Redesigning a minibinder for Acetobacter single-stranded DNA-binding protein

A phenylalanine on a surface loop marked the chosen site on the target, the single-stranded DNA-binding protein of Acetobacter. Facing it was a helical minibinder of 71 residues. Every structure and binding outcome here was computed, and none was measured.

Target sequence: MPSVHVLTGHIGKNPEVHTFESGKQKASFSVAVNAGYMKDGEWQDETDWHDVVTFSPELIEKLTANPVKGRLVQVTGPLKPRKYTKQGESSPRTSWETIAFSRASVVFLGGKNTENDGGDNAG

Starting binder sequence: SRVERLARGFGFSEREFRRFLRKYLRAQRAGRFGELSPDDRELFLHIIDALRFFMSPRAFRRFIRSVLAEQ

Predicted complex (target, then binder):
Amino acid sequence: MPSVHVLTGHIGKNPEVHTFESGKQKASFSVAVNAGYMKDGEWQDETDWHDVVTFSPELIEKLTANPVKGRLVQVTGPLKPRKYTKQGESSPRTSWETIAFSRASVVFLGGKNTENDGGDNAG
Amino acid sequence: SRVERLARGFGFSEREFRRFLRKYLRAQRAGRFGELSPDDRELFLHIIDALRFFMSPRAFRRFIRSVLAEQ
């Protein structure tokens, strides 16, 4: 693997799920990562937003079984550039996505709680 | 196996995975990629990117050749 990124932060909104014509699915969500810093003796609040996508059915089930907005998570996976052209623009833009390939690629951290994959993980 | 794990990471059995890839690879070689569903073309391109991330260039080429050689 050329690179692996680890993100820790809070899920912004419940994931969006897209179903392809083949019946396969993609789930997308964002993670708010605290980027605050001290400036001239005063704390400055700042948030870096990171996009995450997954195609894994097991991870999609984990992310959609219950509302996850605001949950503290750690996300592990490669960072991939995606080029696109915004409507009304002639120059391409690049966005960056972290690809989460498996159920284990997203771990809920809520106060050090770990969800059990061996049980009924509806929560 | 590595291919099986990658396939399952996209919701495919290995057999489905190979069949899907063969359809799109053949269309690409024939210059008819644009005739396929734009939606599933996006999925195909994500799969190709994942294969390239997780496989050496030699293993990737060998796998692609094996998919195209199937009936």

That phenylalanine, target Phe55, initially touched binder Phe10 in the first helix and Leu43 and His46 in the third. Binder Asp39, Asp40 and Glu42, early in the third helix, met the target stretch from His18 to Lys26. Farther along, binder Asp49 paired with target Lys80, while Ala50 and Phe54 rested against target Phe101. Each step made one or more changes to the template, meaning the best binder design up to that point.

Step 1. Computationally, the binder carrying D49E bound less favorably than the template. Asp49 had lain against target Lys80 and formed a salt bridge with it, whereas Glu49 hardly met the lysine. Binder Asp40 also lost its hold on target Ser22. Since the charge was unchanged, the extra methylene probably put the carboxylate out of position. Asp49 was kept.

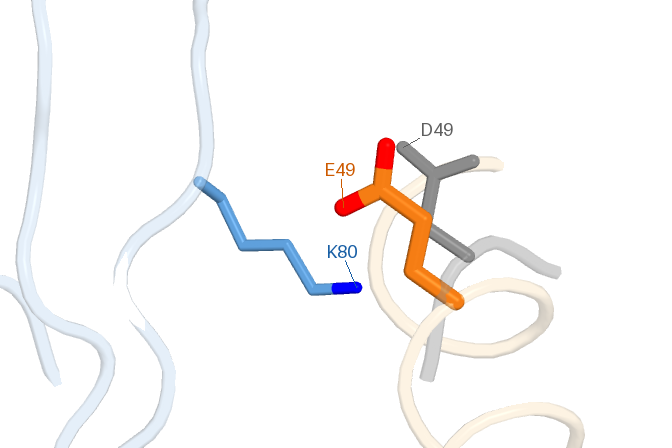
D49E beside target Lys80, with the old side chain in gray, the new one in orange and the target residue in blue. Only one of the repeated predictions is pictured each time, with dashes for its possible hydrogen bonds; the discussion ignores those that don't recur across predictions.

Step 2. The variant with L43V, D49S and F54I was predicted to be far looser than the template. Leu43 had touched target Phe20, Lys24 and Phe55, Asp49 had paired with target Lys80, and Phe54 had met target Phe101. The variant could not be placed reliably, so its contacts were unknown. Shrinking all three side chains may have removed too much support, and the changes were dropped.

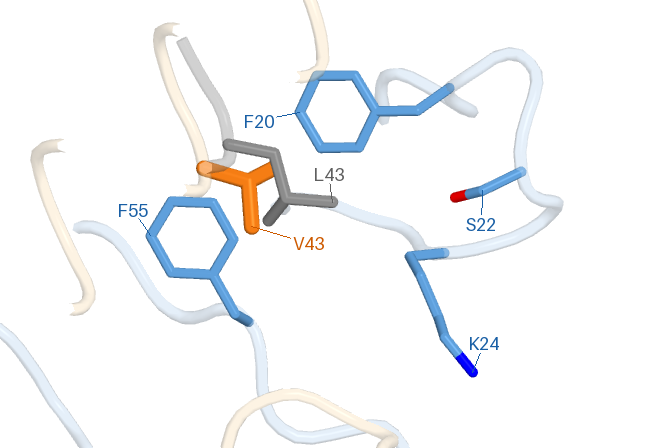
L43V with target Phe20, Ser22, Lys24 and Phe55.

Step 3. Together, G9F, H46N and F53H probably left the binder holding the target more tightly, according to the prediction. Phe9 kept glycine's backbone hydrogen bond to target Ser56 and added packing against Phe55, Ser56, Ala100 and Phe101. Asn46 stayed on target Phe55 and gained a hydrogen bond to Lys80, while His53 reached target Pro78 as well as Pro2. Covering nonpolar surface plausibly helped, though no change was isolated. All three entered the template.

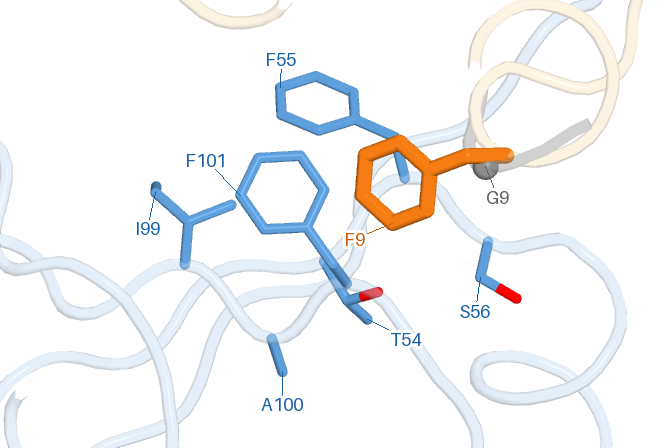
G9F with target Phe55, Ser56, Ala100 and Phe101.

Step 4. When F9L, F10L and F54M were introduced, predicted binding was greatly weakened. Leu9 kept a hydrogen bond to target Ser56 but exchanged the ring's broad contacts for target Ser102. Leu10 still met target Phe55, whereas Met54 lost target Phe101 and found no lasting partner. Binder Ser37 and Asp40 also let go of target Glu21. Removing three aromatic rings at once may have thinned the packing too far. The template stood.

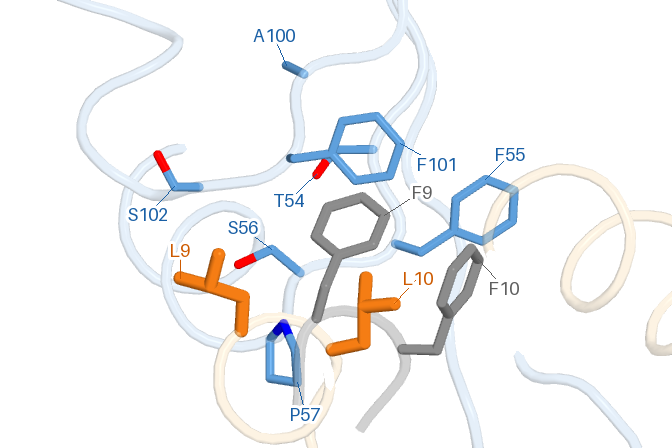
F9L and F10L with target Phe55, Ser56, Phe101 and Ser102.

Step 5. The binder carrying L43V alone was computed to bind less well than the template. Leucine had spanned target Phe20, Lys24 and Phe55, but valine reached only Phe20, and binder Phe9 lost much of its packing too. Valine is shorter and branches close to the backbone, so it apparently could not bridge the two target rings. Leu43 stayed.

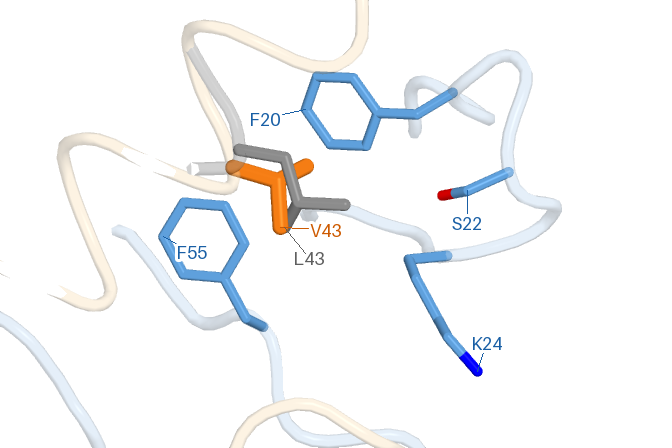
L43V among target Phe20, Ser22, Lys24 and Phe55.

Step 6. For F9V, F12L and D40E, the predicted outcome was a far looser binder. In the template, Phe9 had covered the target patch around Phe55 and Phe101, Phe12 had leaned on target Lys24, and Asp40 had hydrogen-bonded to the backbone of target Glu21 and Ser22. No dependable arrangement emerged for the variant, so contacts could not show which change mattered. None was retained.

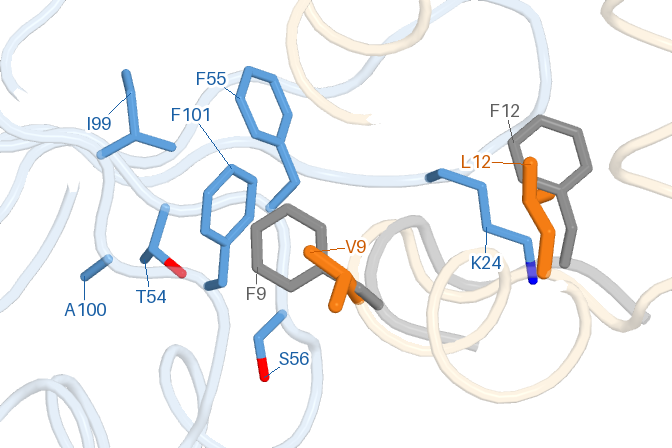
F9V and F12L with target Lys24, Phe55, Ser56 and Phe101.

Step 7. By itself, F9L probably made the modelled binding tighter. Leu9 kept the backbone bond to target Ser56 and touched Phe101 and Ser102. Binder Asp39 gained contact with target Phe20, and His53 with target Phe101, although hydrogen bonds to target Glu21 disappeared. This mixed exchange did not clearly explain the gain. It did suggest that the loss in step 4 involved F10L or F54M, alone or in combination with Leu9. F9L joined the template.

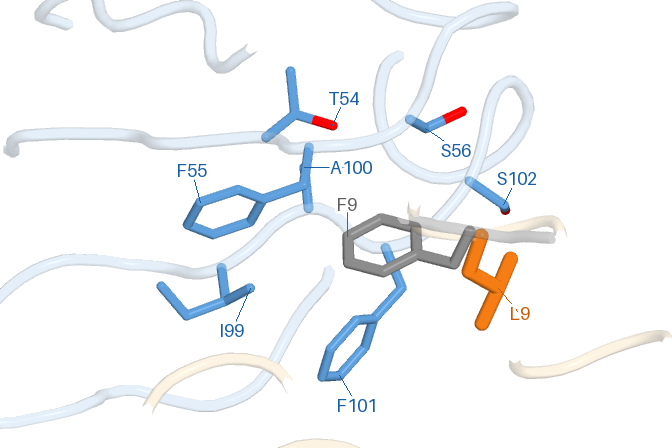
F9L with target Phe55, Ser56, Phe101 and Ser102.

Step 8. When L9F, E14R and E42R went into the template, computed binding was weakened. Phe9 spread over target Thr54, Phe55, Ser56, Ile99 and Phe101, and position 14 had no stable target partner before or after. Glu42 had touched target Phe20 and formed a salt bridge with Lys26, but Arg42 only grazed target His18. Binder Asn46 also lost its bond to target Lys80, and Ala50 its contact with target Phe101. These losses may have outweighed the ring's wider reach, and the variant was set aside.

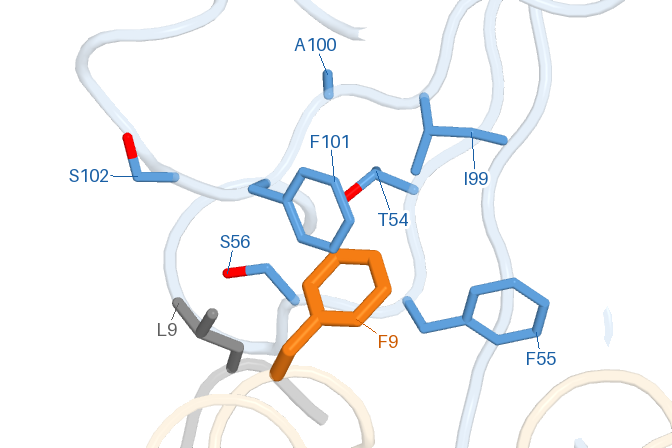
L9F with target Thr54, Phe55, Ser56, Ile99 and Phe101.

Step 9. Computationally, the binder carrying L9F, E42R and A50I bound more favorably than the template. Phe9 spread out as before, and Arg42 again gave up the salt bridge. Where Ala50 had touched target Phe101, the larger Ile50 lay against Phe55 and Lys80. Binder Ser37 and Asp39 gained hydrogen bonds to target Glu21. The contrast with step 8 pointed to nonpolar packing by Ile50, though the absence of E14R could also have mattered. All three changes were carried forward.

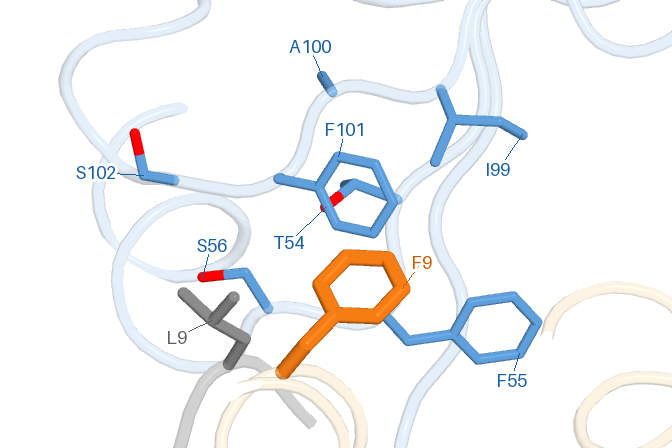
L9F beside target Thr54, Phe55, Ile99, Phe101 and Ser102.

Step 10. The D40R variant was predicted to be far looser than the template. Asp40 had sat near the like charge of target Glu21, so a positive residue might have seemed attractive. However, it had also hydrogen-bonded to target Ser22 and to the backbone of that loop. Arginine's side chain cannot accept hydrogen bonds as a carboxylate does, which may explain why no reliable binding position was found. Asp40 remained.

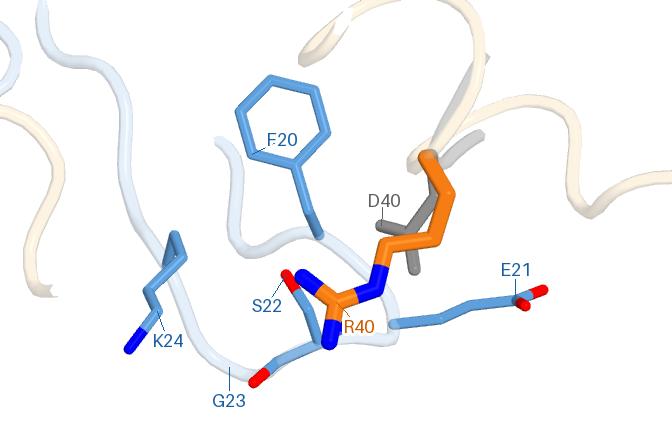
D40R laid onto the template's pose, with target Glu21, Ser22 and Gly23.

Step 11. F9A probably left the binder holding the target less tightly in the model. Ala9 preserved the backbone bond to target Ser56 and still touched Phe101, but packing against Thr54, Phe55, Ser56 and Ile99 was gone. Binder Ile50 picked up contact with target Phe101, apparently too little to compensate. A methyl group seemed too small for this patch, and Phe9 was kept.

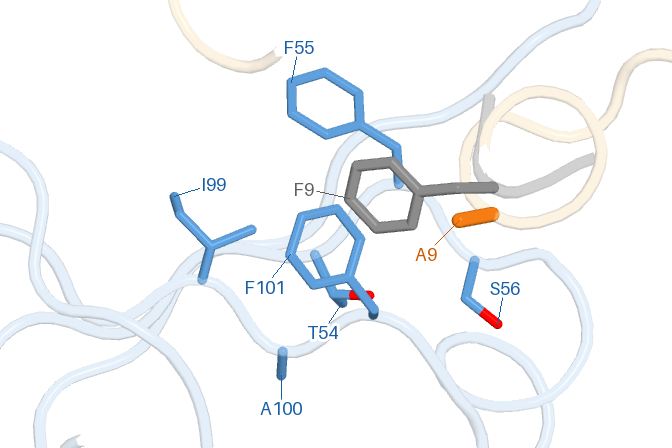
F9A with target Thr54, Phe55, Ser56, Ile99 and Phe101.

Step 12. When R8Y, F9H and D39N were introduced, predicted binding fell sharply. Arg8 had only brushed target Pro57, whereas Tyr8 hydrogen-bonded to Glu58. His9 bonded to the backbone of target Phe101 but lost the Ser56 bond and most of phenylalanine's packing. Asn39 kept target His18 and Phe20 while losing Glu21. The new polar contacts seemed a poor exchange, although no single change could be blamed. The template was unchanged.

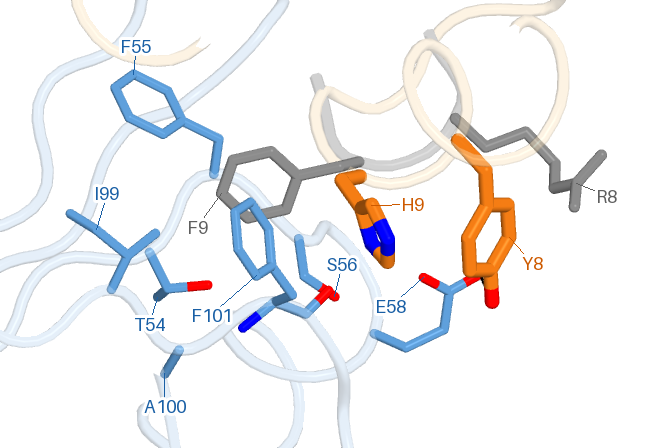
F9H and R8Y with target Phe55, Ser56, Glu58 and Phe101.

Step 13. The binder carrying F12D was computed to bind less favorably than the template. Phe12 had rested against target Lys24, and Asp12 formed a salt bridge with it instead. Meanwhile, the lysine lost its hydrogen bond to the backbone of binder Gly11 and its salt bridge with binder Glu16. The new charge pair apparently displaced existing partners, so Phe12 stayed.

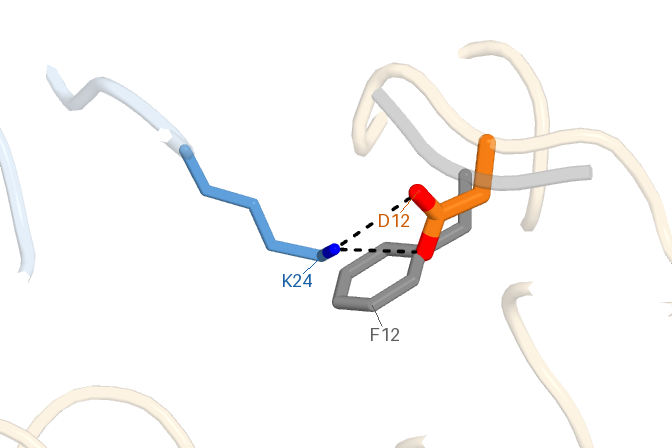
F12D beside target Lys24.

Step 14. With F9G, N46H and H53F, which restored the starting residues at those positions, the expected outcome was a looser binder. Gly9 retained only the backbone bond to target Ser56, while His46 still touched target Phe55. Phe53 met target Pro2, Leu79, Lys80 and Pro81 but lacked histidine's hydrogen bond to the Leu79 backbone. Step 11 made lost bulk at position 9 a likely contributor. The changes were discarded.

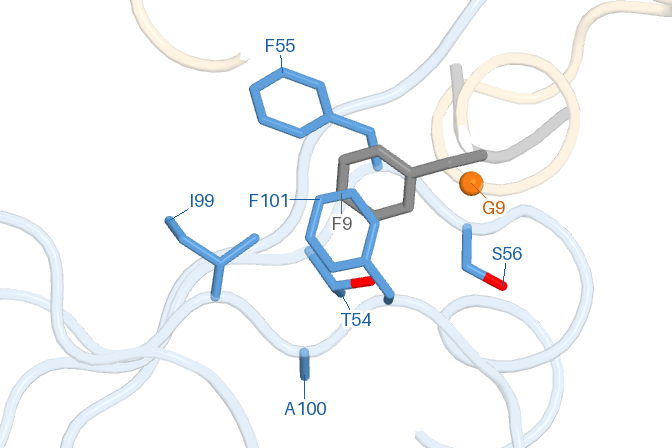
F9G with target Thr54, Phe55, Ser56, Ile99 and Phe101.

Step 15. L6F, D39E and D40F probably left the modelled binding much weaker. Leu6 had scarcely reached target Phe101, but Asp39 and Asp40 had supplied hydrogen bonds to target His18, Glu21 and Ser22. The variant's placement was too uncertain to read new contacts. Disruption of that polar network was a reasonable inference, consistent with step 10, and the template was retained.

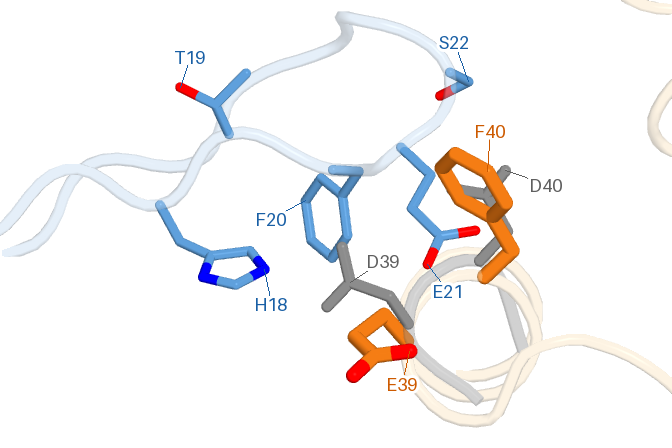
D39E and D40F laid onto the template's pose, with target His18, Phe20, Glu21 and Ser22.

Step 16. When F33L, N46E and H53S were introduced, predicted binding was essentially unchanged. Position 33 made no lasting target contact in either form. Glu46 stayed on target Phe55 and added a salt bridge with Lys26, while Ser53 kept target Lys80 but lost Pro81 and the Leu79 hydrogen bond. Gains and losses may have cancelled, and the template was not replaced.

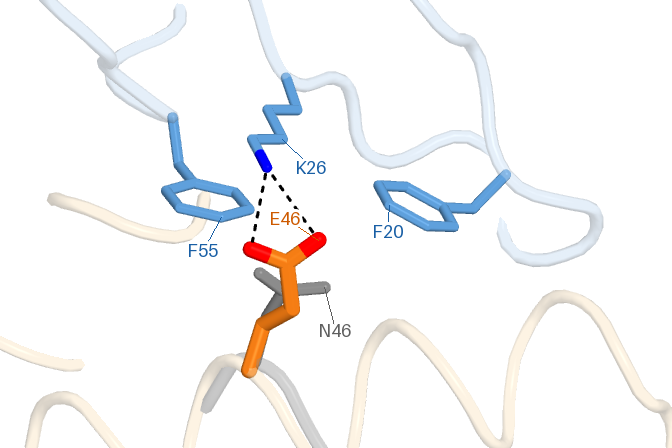
N46E with target Phe20, Lys26 and Phe55.

The best design overall came from step 9. It differed from the start by G9F, E42R, H46N, A50I and F53H, and was predicted to bind far better, through a confidently modelled interface.

Final binder sequence: SRVERLARFFGFSEREFRRFLRKYLRAQRAGRFGELSPDDRRLFLNIIDILRHFMSPRAFRRFIRSVLAEQ

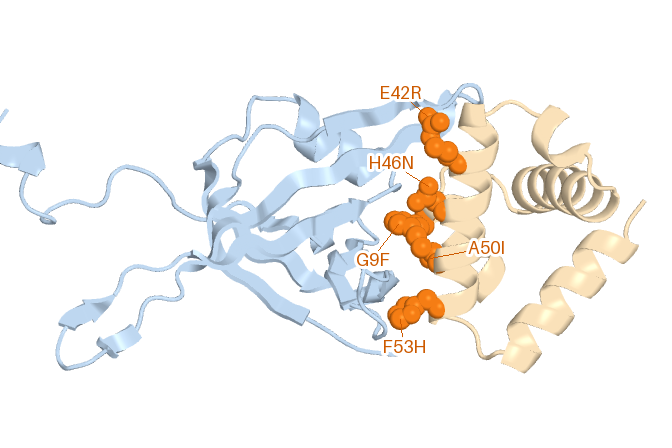
The whole final complex, with the target in pale blue, the binder in pale orange and the side chains that differ from the start as orange spheres.

The predictions favored nonpolar cover for target Phe20, Phe55 and Phe101. Binder position 9 did best with a large hydrophobic side chain and a backbone bond to target Ser56: phenylalanine beat alanine, and leucine beat phenylalanine on an earlier template. Position 43 called for the reach of leucine over valine. Binder Phe10, Ile50 and Phe54 completed this surface, although none was tested alone.

Around it, the predictions favored short polar side chains on the binder: Asp39 and especially Asp40 at the target's Glu21 and Ser22 loop, and Asp49 opposite target Lys80. Binder positions 46 and 53 appeared more tolerant, and the salt bridge from position 42 was dispensable in the best design. The changes to avoid, by these predictions, were shrinking positions 9 or 43 to small side chains, lengthening Asp49, replacing Asp40 merely to match a nearby charge, and trading Phe12 for an acid beside the already partnered target Lys24.